# Mutations in a nanobody designed against the toxin ParE1/3/4

The starting design was a 121-residue nanobody modelled against a largely helical face of the bacterial toxin ParE1/3/4. Every structure shown, and every gain, loss or lack of change reported, is a computational estimate and not a measurement.

Target sequence: MQVKWLKKALQNLDAEAEYIAEKDPAAARTVVQRIVNSISLLPETPTLGRPGRIPGTRELIVVDTRYIVPYRVRPRLRRIEILRIFHSSRRPPNRW

Starting nanobody: QVQLVESGGGLVQAGDSLRLSCAASGLTDDILAMGWFRQAPGREREFVASILAGGSYSYGTDSVKGRFAISRDNAKNTMYLQMNSLKPEDTAVYYCAARDISSSTESYDYWGQGTQVTVSS

A model of the two together, with the target as the first chain:
């Protein structure tokens, strides 16, 4: 099963990494690595995340960070779609 | 197929600047990051700098902090490495590389042929 990041998810990662790096460059690299590594577990365990706030989605909690990754499993396409990356202190959108 | 071609290397004196370019073709939406590596004779290839596909977050190794800056022009599919205040220890072959989004490791999947940078004292 392949992982595909939506363009918005890539933009989220880039923006969050830049925000952290302004105050702590080493922490930014660590957080990026943890997010990417956690997402890489999904192909073998697509149900690793909890059921999402938006129907048809799931949410992966990135261990040792405050980041949440909404994603969608597309079994017919053999694909996992990474929808967003956001900090748990931020209000999630009503739709992805 | 992803192809990476470096250019801009050459012979310069200590204190000079150089700008390396990496022209990329065949890139897909599946690229997570691009980066620069270098290899001096008799040494292992070492990481220099990387930039995420979004183009805003970049990161460089300690030995080049404040001297080198990585950037990307998405319209031209070109990545740059601006090298300022060059030192003889920066002498190496510089490689452009790209990391696939599906890679489960921090390894880079695509590599250019390299461009020589020689810094004389």
């Amino acid at each position: 099963m392949q992982v595909k990041w939506l363009k918005k998810a890539l933009q989220n990662l880039d923006a969050e990494a830049e925000y952290i790096a302004e105050k702590d460059p080493a922490a930014a690299r660590t957080v990026v690595q943890r997010i990417v590594n956690s997402i890489s577990l999904l192909p073998e365990t697509p149900t690793l995340g909890r059921p999402g706030r938006i129907p048809g989605t799931r949410e992966l909690i990135v261990v040792d960070t405050r980041y949440i990754v909404p994603y969608r499993v597309r079994p017919r396409l053999r694909r996992i779609e990474i929808l967003r990356i956001f900090h748990s202190s931020r209000r999630p959108p009503n739709r992805w | 197929q992803v192809q990476l071609v470096e250019s801009g290397g050459g012979l310069v004196q200590a204190g000079d600047s150089l700008r390396l370019s990496c022209a990329a073709s065949g890139l897909t939406d599946d690229i997570l990051a691009m980066g620069w590596f270098r290899q001096a004779p008799g040494r292992e290839r070492e990481f220099v700098a990387s930039i995420l596909a979004g183009g805003s977050y970049s990161y460089g190794t300690d030995s080049v902090k404040g001297r080198f800056a990585i950037s990307r022009d998405n319209a031209k599919n070109t990545m740059y490495l601006q090298m300022n205040s060059l030192k003889p220890e920066d002498t190496a072959v510089y490689y452009c590389a790209a990391r696939d989004i599906s890679s489960s490791t921090e390894s880079y999947d695509y590599w250019g042929q390299g461009t020589q940078v020689t810094v004389s004292s």

Residues are numbered sequentially along each chain, without an antibody numbering scheme, and belong to the nanobody unless labelled as the target's.

In CDR2, Ser56 and the backbone of Tyr57 hydrogen-bonded to target Asp14. The Tyr57 ring lay among target Ala17, Glu18, Ala21, Ala28 and Val32, and the residue also bonded to the backbone of target Arg29. Tyr59 rested against that arginine and hydrogen-bonded to it. Leu32 (CDR1), Leu52 (CDR2) and Ile101 (CDR3) made nonpolar contacts with target Val36, Leu13 and Trp5, respectively, while Glu106 (CDR3) hydrogen-bonded to target Gln33.

Each variant was built on, and compared with, the best design up to that point, called the working design.

## 1. Ser104Tyr

Ser104Tyr was predicted to diminish binding, and the starting design was retained. This CDR3 serine had no steady contact with the target, and the variant could not be placed reliably, so the contacts do not explain the decline.

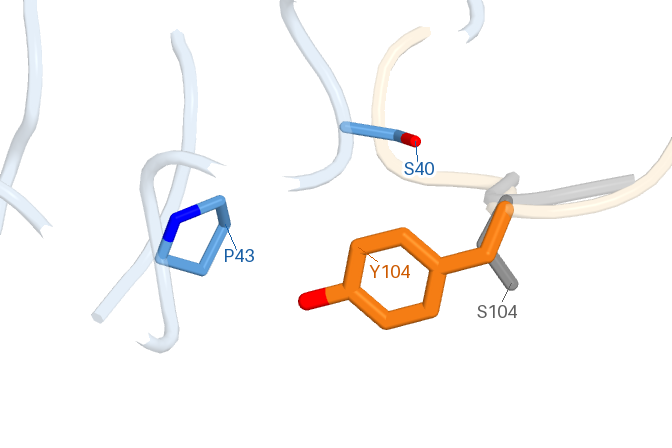
Ser104Tyr near target Ser40 and Pro43, with the old side chain in gray, the new one in orange and target residues in blue. Here and below, any dashes link polar atoms that lie close in one sampled model; only those that persist from model to model count as bonds in the text.

## 2. Asp29Tyr/Gly54His

With Asp29Tyr/Gly54His, computed binding went down sharply. Asp29 in CDR1 had only grazed target Lys4 and Leu10, as Gly54 in CDR2 had target Asp14. Two added rings may have crowded the interface rim, but the variant's position was uncertain and neither mutation can be singled out.

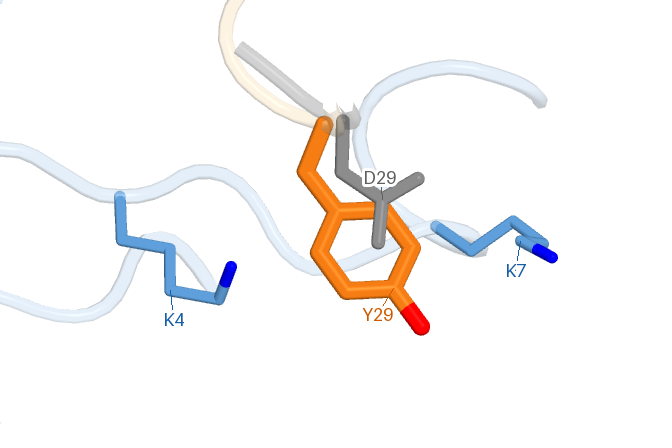
Asp29Tyr with target Lys4 and Lys7, the variant overlaid on the earlier design's pose.

## 3. Tyr57Val

Tyr57Val was predicted to be severely damaging, and no dependable pose emerged. Valine is hydrophobic but short and branched, so it probably could not span the alanine-rich target surface that the tyrosine had covered.

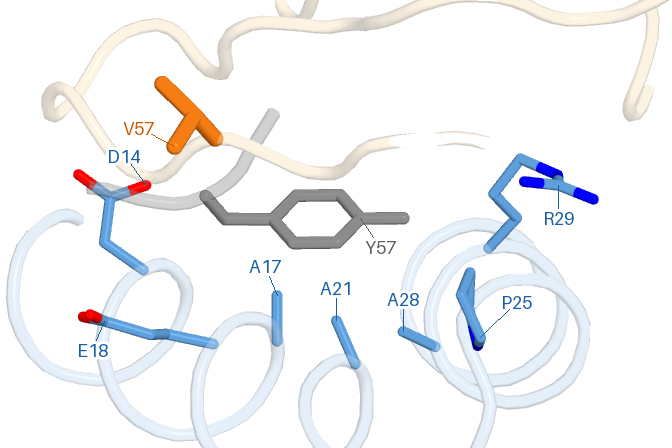
Tyr57Val among target Asp14, Ala17, Glu18, Ala21, Ala28 and Arg29.

## 4. Tyr57Asp/Ser104Asp

A large drop in computed binding followed Tyr57Asp/Ser104Asp, leaving the binding mode unresolved. Aspartate at 57 would bring negative charge to a mostly nonpolar patch flanked by target Asp14 and Glu18. That is a plausible cause, although the mutation at the non-contacting position 104 may have contributed.

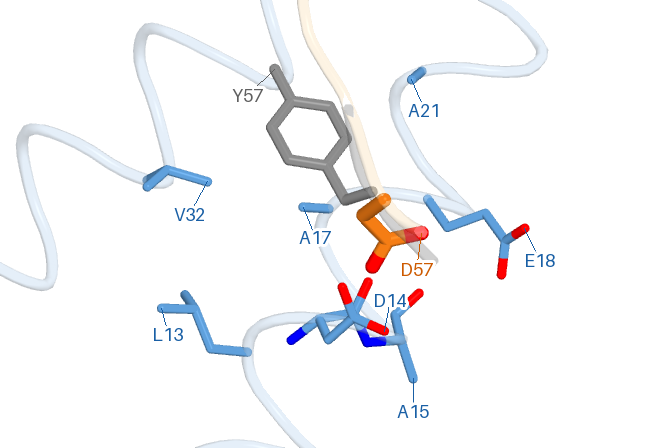
Tyr57Asp with target Asp14, Ala17, Glu18 and Val32, the variant overlaid on the earlier design's pose.

## 5. Gly54Asn/Ser104Glu

Gly54Asn/Ser104Glu was predicted to diminish binding greatly. Neither original residue had made substantial contact, and the variant had no trustworthy pose to account for the loss. Glycine permits backbone shapes that most residues resist, so altered loop geometry is one possibility.

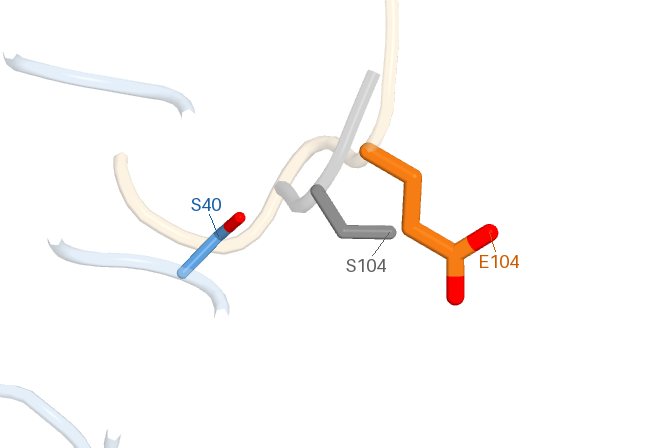
Ser104Glu near target Ser40, the variant superposed on the earlier design's pose.

## 6. Tyr59Leu

Computed binding fell steeply with Tyr59Leu, and the complex became ill-defined. Leucine can offer neither the hydrogen bond nor the flat ring that Tyr59 had presented to target Arg29. The likely problem was losing this interaction with nothing to replace it.

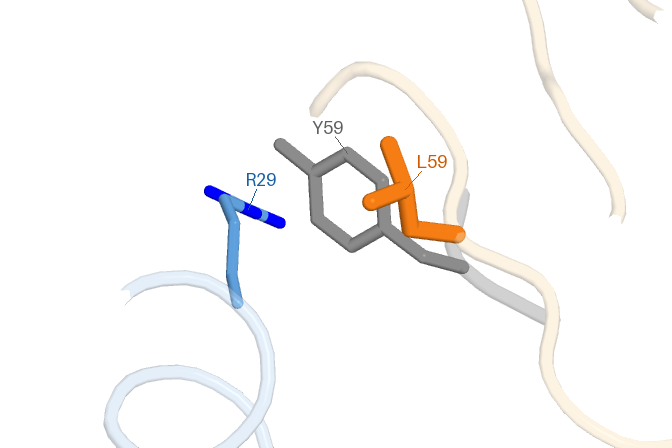
Tyr59Leu beside target Arg29.

## 7. Leu32Asn

The CDR1 mutation Leu32Asn was predicted to be highly damaging. Leu32 had rested against target Val36, whereas the variant found no reliable placement. Asparagine is similar in size but polar, and burying its amide against a hydrophobic surface would probably be costly.

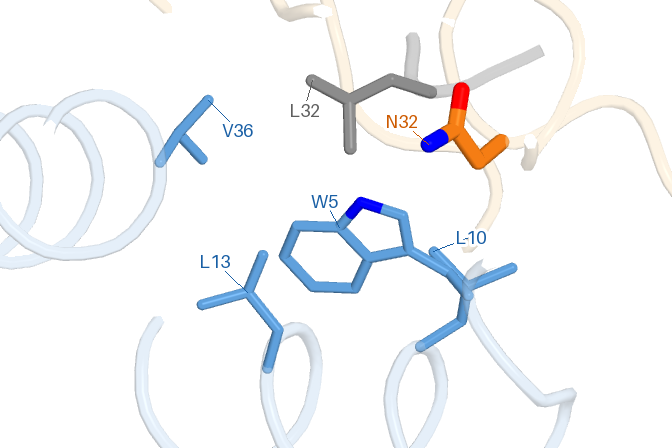
Leu32Asn with target Trp5, Leu10, Leu13 and Val36.

## 8. Tyr57Asp/Tyr59Phe

Tyr57Asp/Tyr59Phe sent computed binding far down, with no credible pose. The pair removed both the ring that covered the target's alanines and the hydroxyl available to target Arg29 from position 59. Either loss could have mattered.

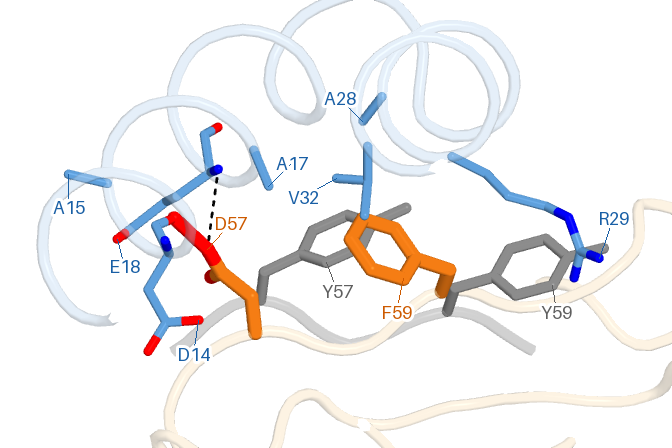
Tyr57Asp/Tyr59Phe with target Asp14, Ala17, Glu18, Ala28, Arg29 and Val32.

## 9. Gly54Leu

Gly54Leu on its own was predicted to diminish binding. The glycine had made only glancing contact with target Asp14, and the variant's orientation was uncertain. The result suggests that this part of CDR2 has little room for a bulky side chain or relies on glycine's flexibility.

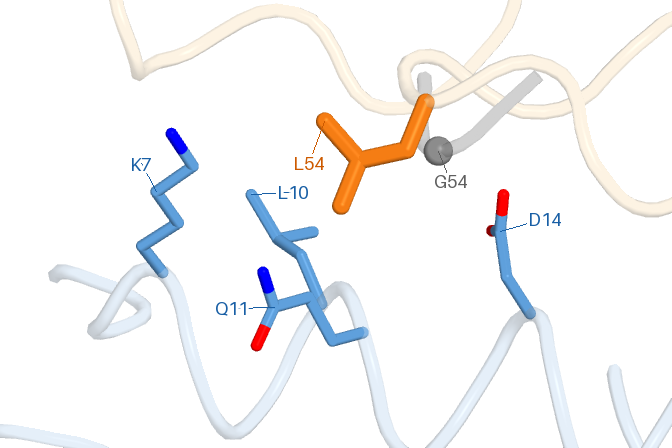
Gly54Leu near target Lys7, Leu10, Gln11 and Asp14.

## 10. Tyr57Ala

For Tyr57Ala, computed binding went down heavily and no pose was well supported. Alanine retains the backbone that had bonded to target Asp14 but lacks the ring. As with valine, the loss points to the side chain's coverage of the target helices.

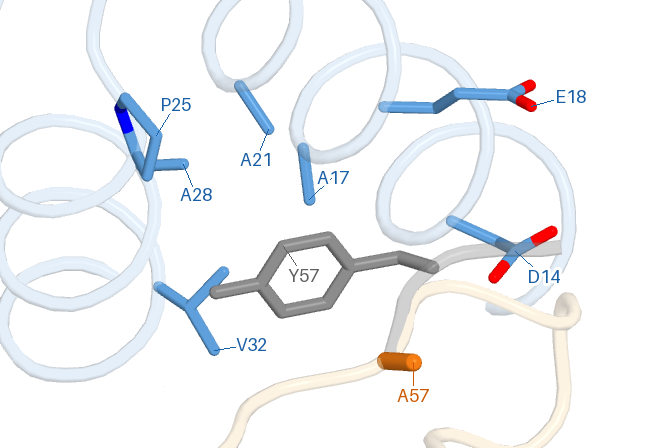
Tyr57Ala with target Ala17, Ala21, Ala28 and Val32, the variant laid over the earlier design's pose.

## 11. Gly54Ser/Tyr57Phe

Gly54Ser/Tyr57Phe was predicted to be very damaging, although both mutations were chemically modest. Phenylalanine kept the ring at 57 without its hydroxyl, and serine added a small side chain near target Asp14. The variant could not be positioned with confidence, and the two effects could not be separated.

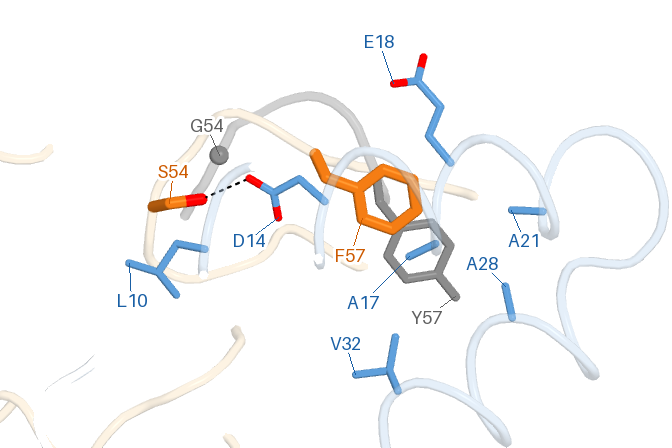
Gly54Ser/Tyr57Phe with target Leu10, Asp14, Ala17, Ala21, Ala28 and Val32.

## 12. Tyr57Arg/Ile101Leu

Computed binding dropped far below that of the working design with Tyr57Arg/Ile101Leu, and the interface was unresolved. A flexible, charged arginine may be a poor substitute for a ring on a nonpolar patch next to target Arg29. Leucine also changed the shape of the side chain facing target Trp5, so the cause remained ambiguous.

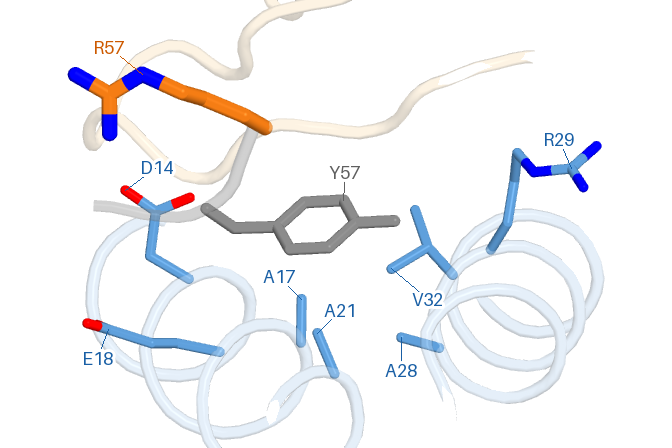
Tyr57Arg among target Asp14, Ala17, Glu18, Ala21, Arg29 and Val32.

## 13. Asp30Tyr/Leu52Val

Asp30Tyr/Leu52Val was predicted to diminish binding substantially. Asp30 in CDR1 had lightly brushed target Lys4, and Leu52 had lain against target Leu13. Removing a negative charge near the lysine or shortening the hydrophobic side chain could each be responsible, but no firm pose was available to distinguish them.

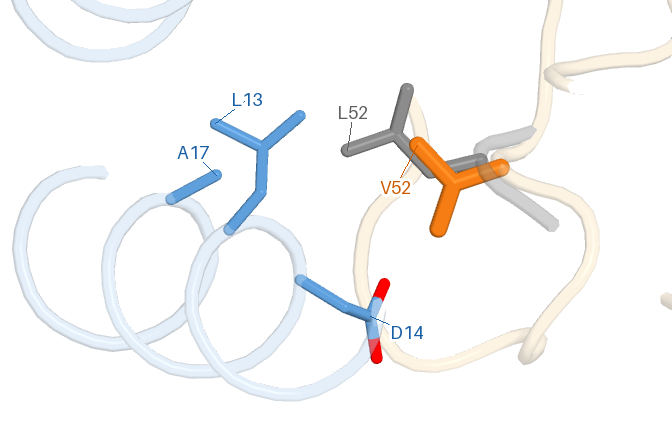
Leu52Val with target Leu13, Asp14 and Ala17, the variant superposed on the earlier design's pose.

## 14. Gly55Ser/Tyr57Gly

With Gly55Ser/Tyr57Gly, computed binding went down by a wide margin, and the variant lacked a settled placement. Gly55 had only skimmed target Asp14. Deleting the whole Tyr57 side chain could explain the loss, given the alanine result, though a contribution from Ser55 was not excluded.

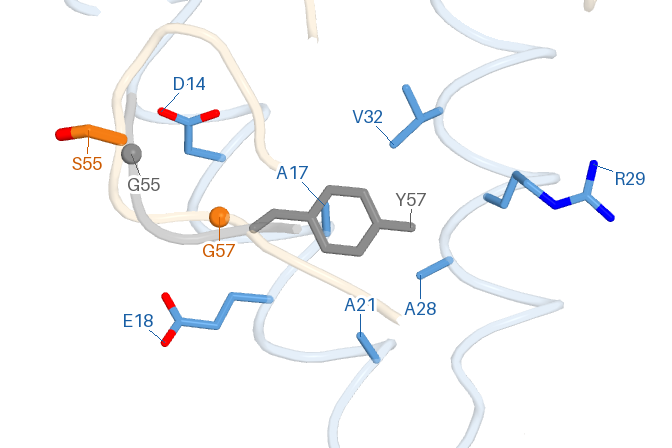
Gly55Ser/Tyr57Gly with target Asp14, Ala17, Glu18, Ala21, Ala28 and Arg29.

## 15. Ala33Glu/Tyr59Val

Ala33Glu/Tyr59Val was predicted to boost binding and became the working design. Ala33 in CDR1 had made no steady contact, whereas Glu33 formed a salt bridge with target Arg29. Val59 no longer engaged the target, and Arg99 in CDR3 now lay close to target Arg29, a potentially repulsive pairing.

The contrast with Tyr59Leu suggests that the tyrosine became dispensable once the target arginine had another partner. Neither mutation was tested alone, however, so the predicted gain belongs to the pair.

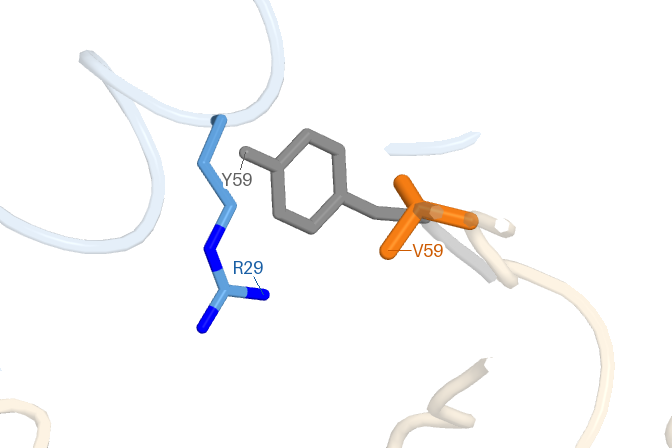
Tyr59Val beside target Arg29.

## 16. Ala53Ser/Tyr57Phe

Added to the new working design, Ala53Ser/Tyr57Phe was predicted to be strongly damaging. Ala53 in CDR2 had sat against target Leu10, which the more polar serine scarcely reached. Phe57 kept the backbone bond to target Asp14 and the contacts with target Ala17, Ala21 and Ala28, but lost contact with target Glu18. Leu52 gained a contact with target Val32.

Poorer packing at either mutated site may have contributed, but these small shifts do not readily explain so large a decline.

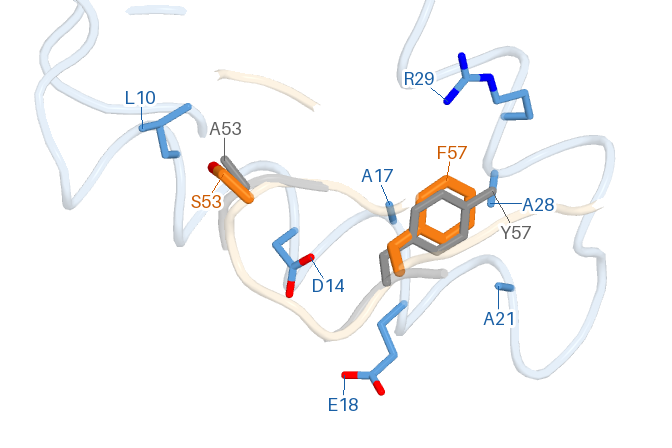
Ala53Ser/Tyr57Phe with target Leu10, Asp14, Ala17, Glu18, Ala21 and Ala28.

## 17. Ser56Arg/Ser103Val

Computed binding went down with Ser56Arg/Ser103Val, and the pair was not kept. Arg56 preserved the backbone bond to target Asp14, lay along target Asp14, Ala15 and Glu18, and formed a salt bridge with that glutamate. Leu52 and Gly55 also gained contacts with target Asp14.

However, the side-chain hydrogen bond from Ser56 to that aspartate disappeared, as did one from Arg99 to target Gln33, and Val103 in CDR3 lost the serine's faint contact with target Val36. The lost bonds may have outweighed the new salt bridge, since such pairs often add little when exposed to water.

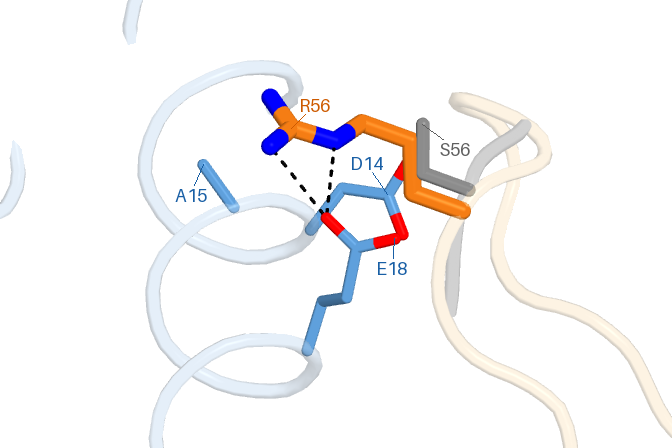
Ser56Arg with target Asp14, Ala15 and Glu18.

## 18. Ile101Thr

Ile101Thr was predicted to be advantageous and was carried forward. Threonine kept the isoleucine's contact with target Trp5 and added a hydrogen bond to the backbone of target Val3. Ser102 also bonded to that backbone, and Asp30 settled against target Lys4. Threonine is branched like isoleucine but carries a hydroxyl, which probably suits a site where an aromatic side chain adjoins a strand's exposed backbone.

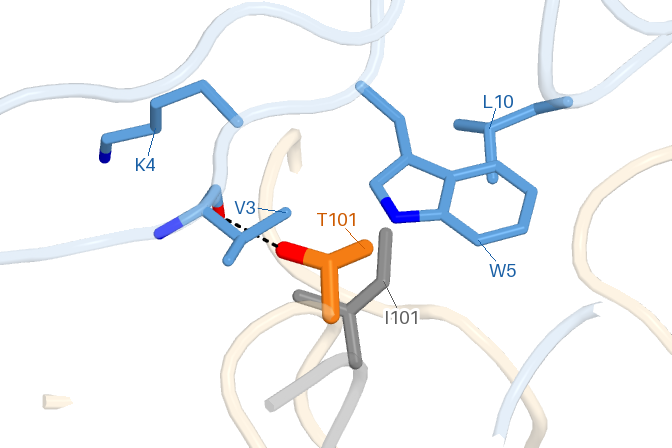
Ile101Thr with target Val3, Lys4, Trp5 and Leu10.

## The final design and the target's preferences

The best design overall carried Ala33Glu/Tyr59Val/Ile101Thr. Its computed binding was far above that of the starting design, and its interface was predicted with confidence.

Final nanobody: QVQLVESGGGLVQAGDSLRLSCAASGLTDDILEMGWFRQAPGREREFVASILAGGSYSVGTDSVKGRFAISRDNAKNTMYLQMNSLKPEDTAVYYCAARDTSSSTESYDYWGQGTQVTVSS

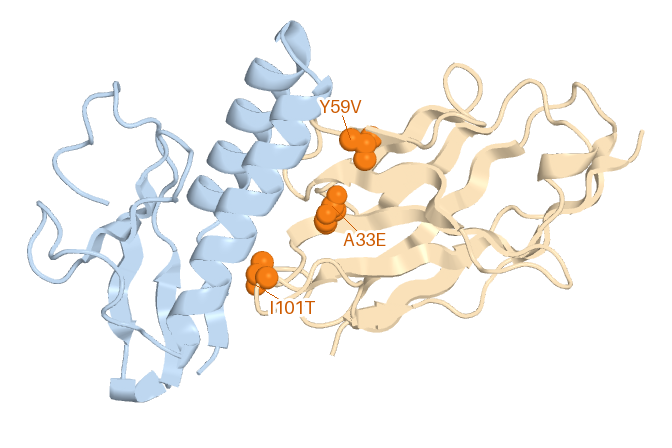
The final complex, with the target in pale blue, the nanobody in pale orange and the side chains that differ from the start as orange spheres.

The predictions favor a nonpolar center: Tyr57 across target Ala17, Ala21 and Ala28, and Leu32 against target Trp5 and Val36. Leu52 and Ala53 complete it at target Leu13 and Leu10, though they were mutated only in pairs. Every variant lacking Tyr57 fared much worse, including those with phenylalanine, which was never tested alone.

Around that center, the predictions favor well-matched polar partners. Ser56 hydrogen-bonds to target Asp14, and Thr101 and Ser102 bond to the backbone of target Val3, with the threonine still touching target Trp5. Glu33 and Asp30 form salt bridges with target Arg29 and Lys4, while Arg99 and Glu106 engage target Gln33.

They disfavor shrinking Tyr57, making position 32 polar, leaving target Arg29 without a partner, and adding bulk at Gly54 or Ser104. A new salt bridge did not guarantee a predicted gain when existing hydrogen bonds were lost alongside it.